# Side-chain edits to an antibody Fv modelled against a TUDOR domain-containing protein

The site posed a problem of mixed chemistry: aliphatic and aromatic side chains lay along β-strands, close to acidic and basic residues. A binder had to cover the nonpolar surface while accommodating those charges and the exposed backbone. The target was the hypervirulence associated protein TUDOR domain-containing protein from a Candidatus Rokubacteria bacterium. All structures and binding outcomes were computed, and none was measured.

Target sequence: MAVRVVRLGDPNALDAPFRFKKGDRVAWKRWDGSPDIEFSGTIVSGICEYVPGGGAYRDRYVIERKDGFYFGADQLDLIKLE

Starting Fv: VH: QVQLKESGPGLVAPSQSLSITCTVSGFSQTAYISNWVRQPPGKGLEWLGMITKDGNTYYNSALKSRLSISKDNSKSQVFLKMNSLHTDDTARYYCARKGRLSRHYWGQGTTLTVSS VL: DIQMTQSPASLSASVGETVTITCRASGNIDEEVAWYQQKQGKSPQLLVYYAFPLADGVPSRFSGSGSGTQYSLKINSLQPEDFGSYYCQHYYNRLATFGGGTKLEIK

Co-folded model of the target and the binder:
């Protein structure tokens, strides 16, 4: 029942259900599944709130755009770019 | 090692204008965002404005009419100009820059005194 | 214009304690919050950006959190080198405002 809150890349949280890693290129996922290149960039950090061994979790990332500004997005709102 | 250094006039009379230059050394990449921040003696930090990589500027709304920020990428310099100075503008003036991958750098600051 | 109300203005704590500093924005700032440390006589240094990521070289005893209008900086296991002033800053919609600051004194 204890909720863990961990940052992306924490060596003590390898069980955390992060889909992406630092350095991944991602974009905002449009409703049709295609990437929105205007909302894209490089993952610089993430946070996960989860119960170890439980089914529920929440992942959120911070993305650095090419203009140097950030946006935040939940994992389900992102698609990895090649 | 990236270093930022502010240089300015030190002492200025009221109603005159301020020009401060921030010079970057040890860094070959253009910064994404350059900020100007000031701190009056014994007081907190006040954001003045910024200039983006593409040259767009944004200013503190209370000071916008008196501020101008520009840059010269070929010399790795960012400039702050402030017109119509008054004694309340006495402060330490800092430049701060954001590079790639969340790297941030601050200069040591330069002191401006506005006094008759 | 969005203001930042930072509290407390001053704080005393012992080495090893955990302290929390808070900032309230007058409107939603969408996690576009940074925290800075300024030791006496020095330039400010970035601790946290975008509400929770730590800047490079910042010890893991620092953590940022919050959403909407309420944001916090937590320092676990306070060390002697942590004394100084702390500032939150929003940068929502390309405009920035600092909080009033918190002076942290260590007993």
């Amino acid at each position: 029942m204890a909720v863990r809150v961990v940052r992306l890349g924490d060596p003590n949280a390898l069980d955390a259900p992060f889909r992406f890693k630092k350095g991944d290129r991602v974009a905002w996922k449009r409703w049709d599944g295609s990437p929105d290149i205007e909302f894209s960039g490089t993952i610089v950090s993430g946070i996960c709130e989860y119960v170890p061994g439980g089914g529920a979790y929440r992942d959120r990332y911070v993305i650095e755009r090419k203009d140097g500004f950030y946006f935040g997005a939940d994992q389900l709102d992102l698609i990895k770019l090649e | 090692q990236v270093q930022l250094k502010e240089s300015g006039p030190g002492l200025v009379a009221p109603s005159q204008s301020l020009s401060i230059t921030c010079t970057v050394s040890g860094f070959s990449q253009t910064a994404y965002i350059s900020n100007w921040v000031r701190q009056p003696p014994g007081k907190g930090l006040e954001w003045l404005g910024m200039i983006t990589k593409d040259g767009n500027t944004y200013y503190n709304s209370a000071l916008k009419s008196r501020l101008s920020i520009s840059k010269d990428n070929s010399k790795s310099q960012v400039f702050l100009k402030m017109n119509s100075l008054h004694t309340d503008d006495t402060a330490r003036y800092y430049c701060a820059r954001k590079g790639r991958l969340s790297r941030h750098y601050w200069g040591q600051g330069t002191t401006l005194t506005v006094s008759s | 214009d969005i203001q930042m109300t930072q509290s407390p203005a001053s704080l005393s704590a012992s080495v090893g304690e955990t302290v929390t500093i808070t900032c309230r924005a007058s409107g939603n700032i969408d996690e576009e919050v940074a925290w800075y440390q300024q030791k006496q006589g020095k330039s400010p240094q970035l601790l946290v950006y975008y509400a929770f990521p730590l800047a490079d070289g910042v010890p893991s005893r620092f953590s940022g959190s919050g959403s909407g209008t309420q944001y916090s900086l937590k320092i676990n296991s306070l060390q002697p080198e942590d004394f100084g002033s702390y500032y939150c800053q929003h940068y929502y919609n390309r405009l920035a405002t600092f909080g009033g600051g918190t002076k942290l004194e260590i007993k």

Numbering runs sequentially along each chain rather than following an antibody scheme. Binder residues are labelled VH or VL, and unlabelled residues belong to the target. Each candidate was built on and compared with the baseline, the best design at that point. Edits were carried forward only where stated.

## 1. VL Pro53Leu + VL Leu54Ala

In CDR-L2, VL Pro53 rested against target Ser45 and Val62, and VL Leu54 against Arg7. Bearing these substitutions, the binder was predicted to bind much less strongly. It could not be placed reliably on the target. Added bulk at the first position or lost contact at the second may have been responsible.

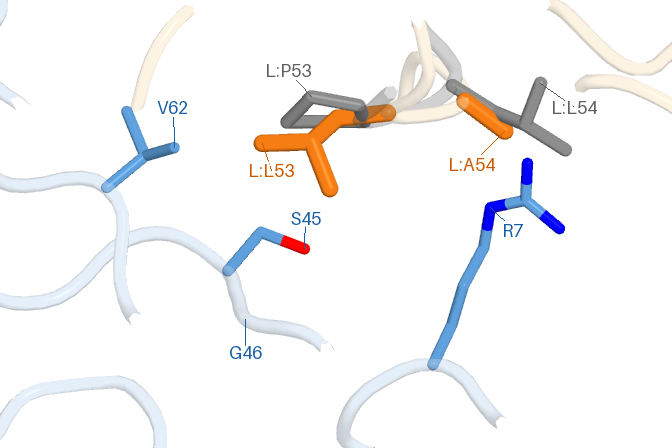
VL Pro53Leu + VL Leu54Ala near target Arg7, Ser45, Gly46 and Val62, with old side chains gray, new ones orange and target residues blue. The close-ups each come from a single predicted structure, whose polar contacts are dashed; the text counts only contacts that most of the models share.

## 2. VH Arg100Pro + VL Arg94Tyr

VH Arg100 in CDR-H3 grazed Glu64, while VL Arg94 in CDR-L3 lay against Phe69, near the like charge of Arg65. Predicted affinity following these edits decreased. VL Tyr94 kept the Phe69 contact without the charge, VH Pro100 still grazed Glu64, and VH Tyr32 reached Lys66. The contacts did not explain the loss, although proline may have constrained CDR-H3 unfavorably.

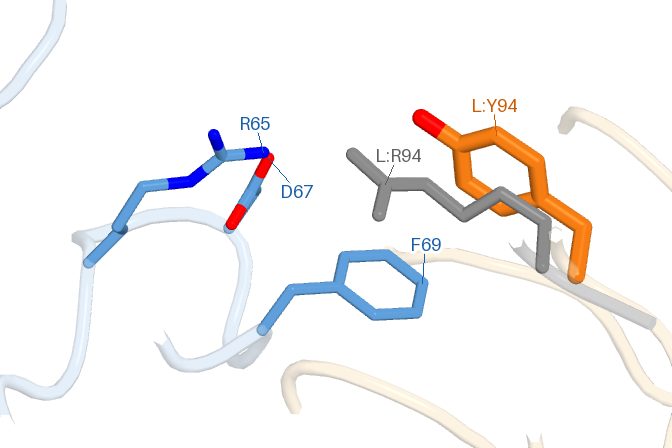
VL Arg94Tyr near target Arg65, Asp67 and Phe69.

## 3. VH Tyr32Leu + VH Ile33Ser

In CDR-H1, VH Tyr32 covered Asp67 and Gly68, and VH Ile33 leaned on Phe69. The pair of edits greatly weakened predicted affinity. No dependable binding arrangement emerged. Shrinking these neighbors together may have left too little surface against Gly68 and Phe69.

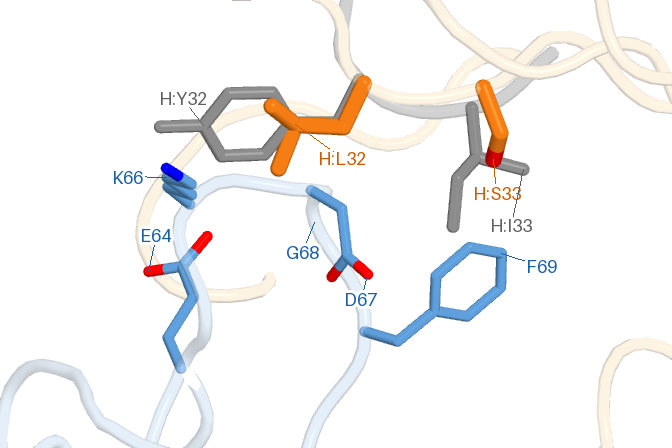
VH Tyr32Leu + VH Ile33Ser near target Glu64, Lys66, Asp67, Gly68 and Phe69.

## 4. VH Tyr32Leu + VH Ser102Gly

VH Tyr32 contacted Asp67 and Gly68. VH Ser102 in CDR-H3 hydrogen-bonded to Tyr70 and, through its backbone, to Glu64. With these substitutions, the binder was predicted to bind more strongly, and it became the baseline.

VH Leu32 made no persistent contact, VH Gly102 kept the backbone bond, and VH Ile33 extended to Gly68. Glycine may have eased the loop's fit against Glu64, though neither edit was isolated. Tolerance of VH Leu32 here cast suspicion on VH Ile33Ser in candidate 3.

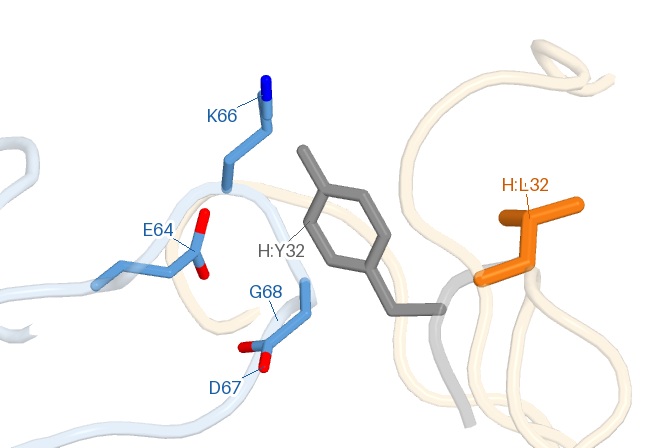
VH Tyr32Leu near target Glu64, Lys66, Asp67 and Gly68.

## 5. VH Ile33Phe + VL Phe52Tyr

VH Ile33 touched Gly68 and Phe69. VL Phe52 in CDR-L2 lay over Gly46, Ile47 and Val62, with a backbone hydrogen bond to Arg7. Relative to the baseline, computed affinity fell. Both replacements retained these contacts, and VH Arg100 gained hydrogen bonds to the Arg65 and Lys66 backbone. The contacts therefore offered no explanation, though extra bulk or a hydroxyl on a nonpolar patch may have been costly.

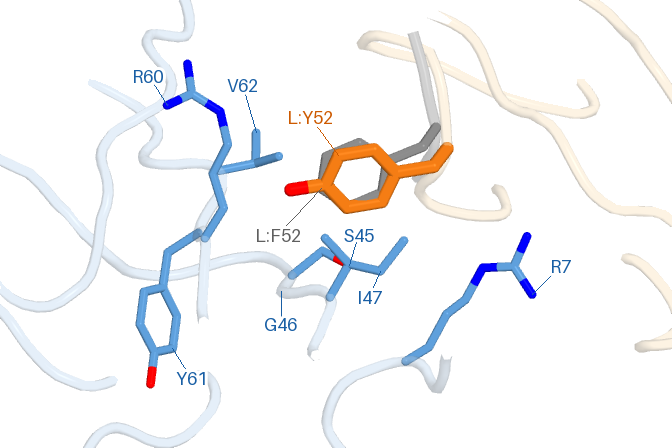
VL Phe52Tyr near target Arg7, Gly46, Ile47, Arg60 and Val62.

## 6. VL Tyr49Glu + VL Phe52Val

The framework residue VL Tyr49 sat against Val44 and Tyr70, while VL Phe52 covered Gly46, Ile47 and Val62. These edits sharply weakened modelled affinity, and the Fv's placement became uncertain. Removing both rings probably sacrificed nonpolar burial, while introducing a carboxylate beside hydrophobic side chains.

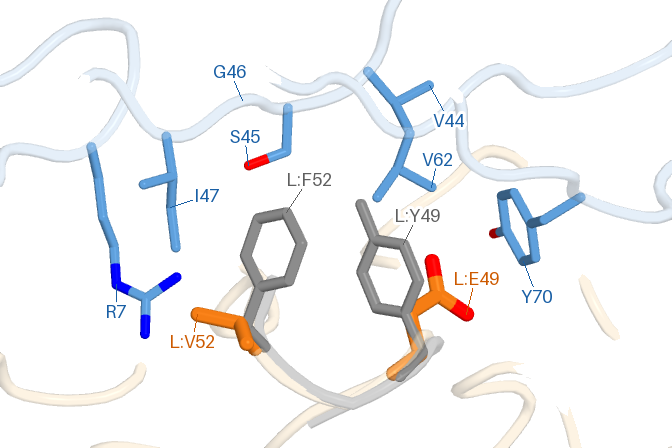
VL Tyr49Glu + VL Phe52Val, laid onto the earlier design's pose, near target Val44, Ile47, Val62 and Tyr70.

## 7. VL Glu31Gly + VL Arg94Tyr

VL Glu31 in CDR-L1 formed a salt bridge with Arg60, and VL Arg94 touched Phe69 near Arg65. Carrying these substitutions, the binder was expected to bind less strongly. VL Gly31 had no lasting target contact, whereas VL Tyr94 still met Phe69. Loss of the salt bridge was a plausible cause.

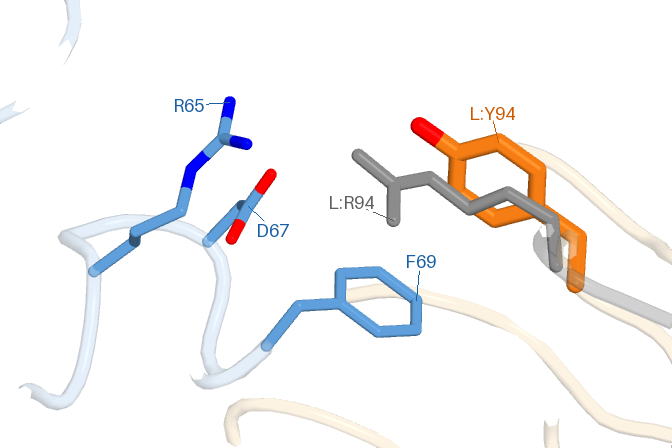
VL Arg94Tyr near target Arg65, Asp67 and Phe69.

## 8. VH Gly99Ala + VL Pro53Ala

VH Gly99 in CDR-H3 only brushed Glu64, and VL Pro53 rested on Ser45 and Val62. Predicted affinity following these edits increased, and the candidate became the baseline. Both alanines made marginal contact with those same residues, while VL Glu31 gained a salt bridge to Arg58. Alanine may have steadied CDR-H3 or let CDR-L2 settle differently, but the contributions could not be separated.

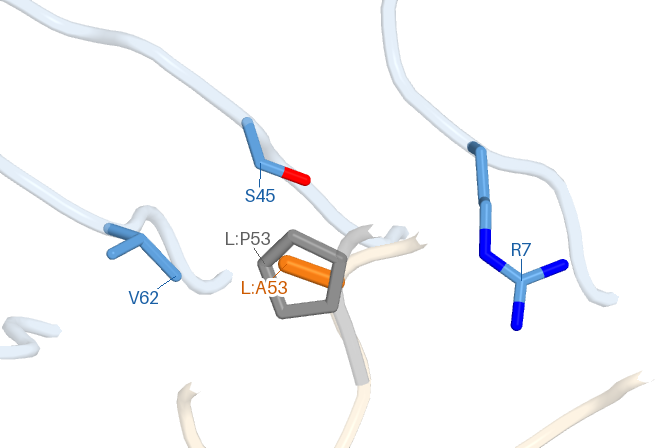
VL Pro53Ala near target Arg7, Ser45 and Val62.

## 9. VH Met50Phe + VH Gly102Leu

VH Met50 in CDR-H2 contacted Phe69, and the VH Gly102 backbone bonded to Glu64. The edits greatly reduced predicted affinity. Both interactions survived and VH Leu102 reached Val44 and Tyr70, but VH Lys98 lost a hydrogen bond to Tyr70. The larger side chains may have crowded the region around Phe69 and Tyr70.

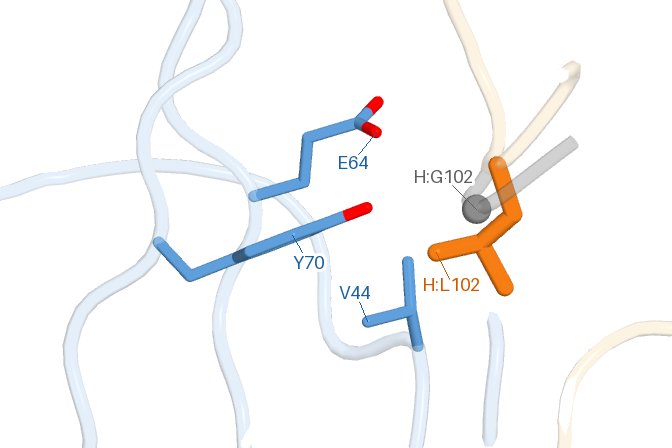
VH Gly102Leu near target Val44, Glu64 and Tyr70.

## 10. VH Ile33Gln + VH Gly102Ala

VH Ile33 lay against Gly68 and Phe69, and VH Gly102 made its backbone bond to Glu64. Bearing these substitutions, the binder had about the same predicted binding strength.

Those contacts persisted, VH Gln33 added a hydrogen bond to the Asp67 backbone, and VL Arg94 paired with Asp67. However, VH Thr52 left Phe69 and VL Glu31 lost Arg58, so gains and losses may have balanced. Glutamine seemed long enough to preserve the packing of isoleucine.

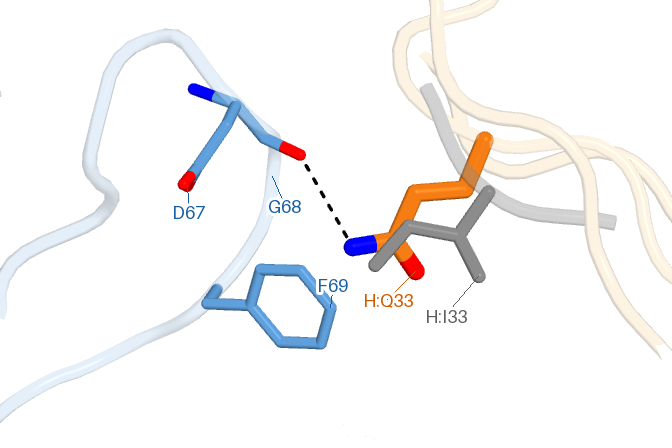
VH Ile33Gln near target Asp67, Gly68 and Phe69.

## 11. VH Thr52Leu + VL Glu32Gln

VH Thr52 in CDR-H2 touched Phe69, while VL Glu32 in CDR-L1 skimmed Tyr70. Computed affinity was roughly maintained. Each replacement kept its predecessor's contact, suggesting some latitude at both positions. Elsewhere, VH Leu101 reached Thr42 and VL Arg94 paired with Asp67, while the Arg58 salt bridge disappeared.

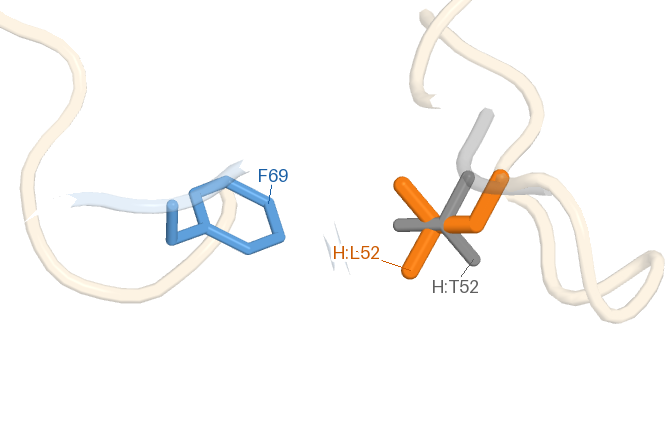
VH Thr52Leu near target Phe69.

## 12. VH Gly102Ala + VL Arg94Tyr

VH Gly102 bonded to Glu64, and VL Arg94 met Phe69 close to Arg65. These edits left predicted affinity essentially as it was. VH Ala102 kept the backbone bond and touched Tyr70, VL Tyr94 stayed on Phe69, and the Arg58 salt bridge lapsed. VL Arg94Tyr thus appeared tolerable, pointing to its partner edits as the likelier liabilities in candidates 2 and 7.

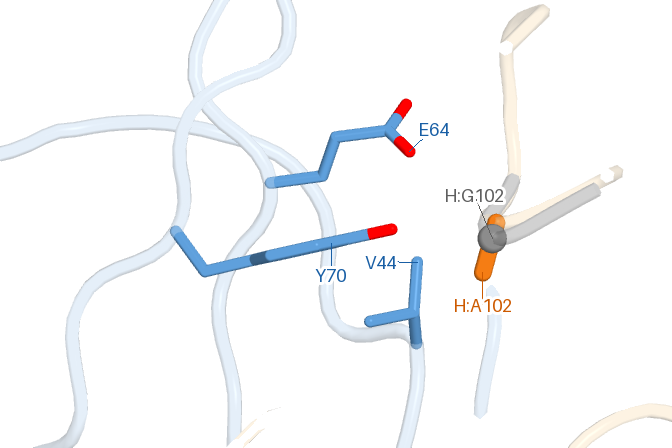
VH Gly102Ala near target Val44, Glu64 and Tyr70.

## 13. VH Gly102Asn + VL Glu31Trp

VH Gly102 engaged Glu64 through its backbone, and VL Glu31 paired with Arg58 and Arg60. With these substitutions, the binder was predicted to bind less strongly. VH Asn102 kept that bond and added one to Tyr70, while VL Trp31 lay against Arg60 without salt bridges. Together with candidate 7, this suggested that the target's arginines favored an acidic partner.

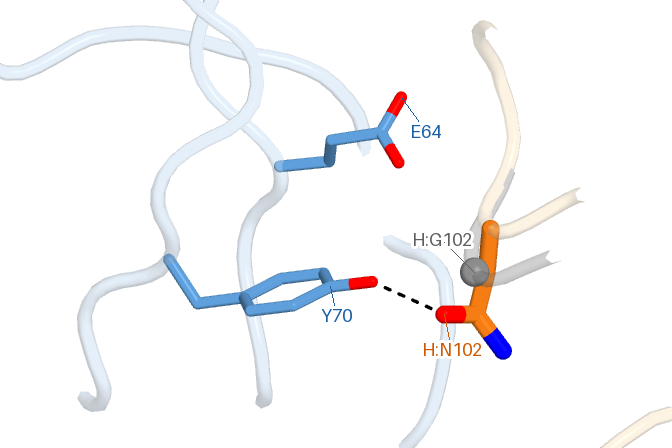
VH Gly102Asn near target Glu64 and Tyr70.

## 14. VH Ala99Leu + VL Ala53Asp

VH Ala99 lightly touched Glu64, as VL Ala53 did Ser45 and Val62. Modelled affinity following these edits declined. VH Leu99 remained marginal, while VL Asp53 hydrogen-bonded to Ser45 and formed a salt bridge with Arg60. VL Phe52, however, lost contact with Gly46 and Val62. The new polar interactions may have come at the expense of more valuable nonpolar packing.

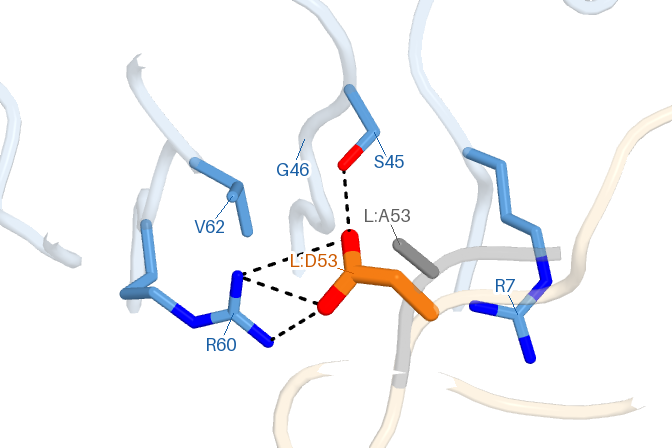
VL Ala53Asp near target Arg7, Ser45, Gly46, Arg60 and Val62.

## 15. VH Gly102Glu + VL Phe52Ile

VH Gly102 bonded to Glu64, and VL Phe52 spanned Gly46, Ile47, Arg60 and Val62. The edits weakened predicted affinity. Backbone bonds survived at both positions, but VH Glu102 touched Val44 and brought a like charge near Glu64. VL Ile52 no longer reached Gly46 or Arg60, and the Arg58 salt bridge was lost. Repulsion and reduced coverage could each have contributed.

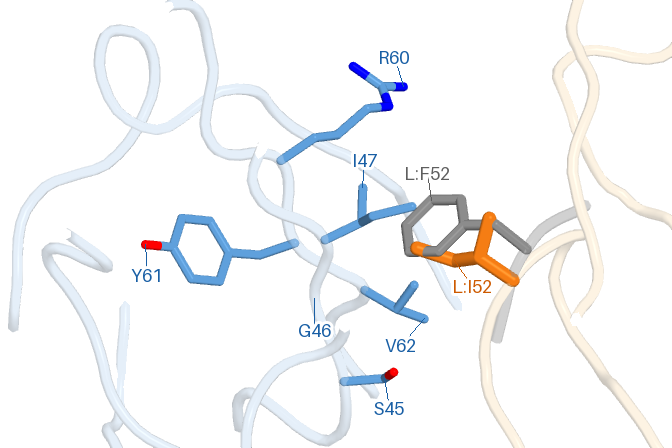
VL Phe52Ile near target Gly46, Ile47, Arg60 and Val62.

## Final design and site preferences

Candidate 8 was the best design overall, carrying VH Tyr32Leu + VH Gly99Ala + VH Ser102Gly + VL Pro53Ala. It was predicted to bind more strongly than the starting Fv, with a moderately confident modelled interface.

Final Fv: VH: QVQLKESGPGLVAPSQSLSITCTVSGFSQTALISNWVRQPPGKGLEWLGMITKDGNTYYNSALKSRLSISKDNSKSQVFLKMNSLHTDDTARYYCARKARLGRHYWGQGTTLTVSS VL: DIQMTQSPASLSASVGETVTITCRASGNIDEEVAWYQQKQGKSPQLLVYYAFALADGVPSRFSGSGSGTQYSLKINSLQPEDFGSYYCQHYYNRLATFGGGTKLEIK

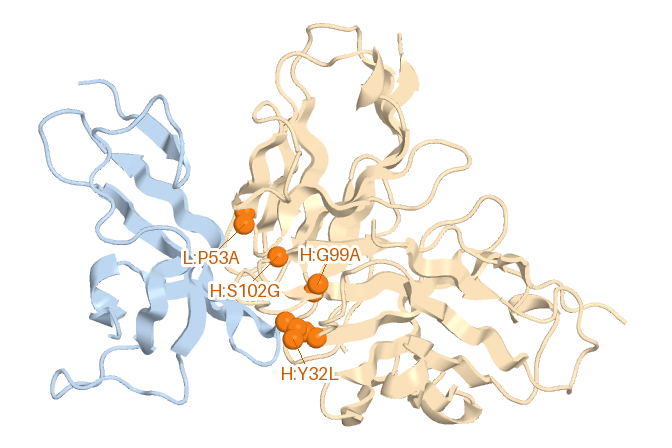
The final complex, with the target pale blue, the binder pale orange and side chains differing from the start as orange spheres.

Because edits came in pairs, preferences at single positions remained inferences. The predictions favored aromatic coverage of the target's strands: VL Tyr49 on Val44 and Tyr70, VL Phe52 on Gly46, Ile47 and Val62, and the unedited VL Tyr50 on Val62 and Tyr70 through Gly72. Target Phe69 was covered by medium-sized side chains at VH 33, 50 and 52, with VL 94 accepting arginine or tyrosine.

Among polar interactions, the models favored an acid at VL 31 facing Arg60, whereas its bridge to Arg58 appeared dispensable. Target Glu64 engaged the backbone of VH 101 and 102 and the side chain of VH Arg100, while VH Lys98 bonded to Gly68 and Tyr70. Glycine or alanine suited VH 102, and alanine suited VH 99 and VL 53.

The predictions argued against enlarging those small residues further, placing an acid beside Glu64 or Val44, removing the VL aromatic rings, or giving up their packing for additional polar contacts.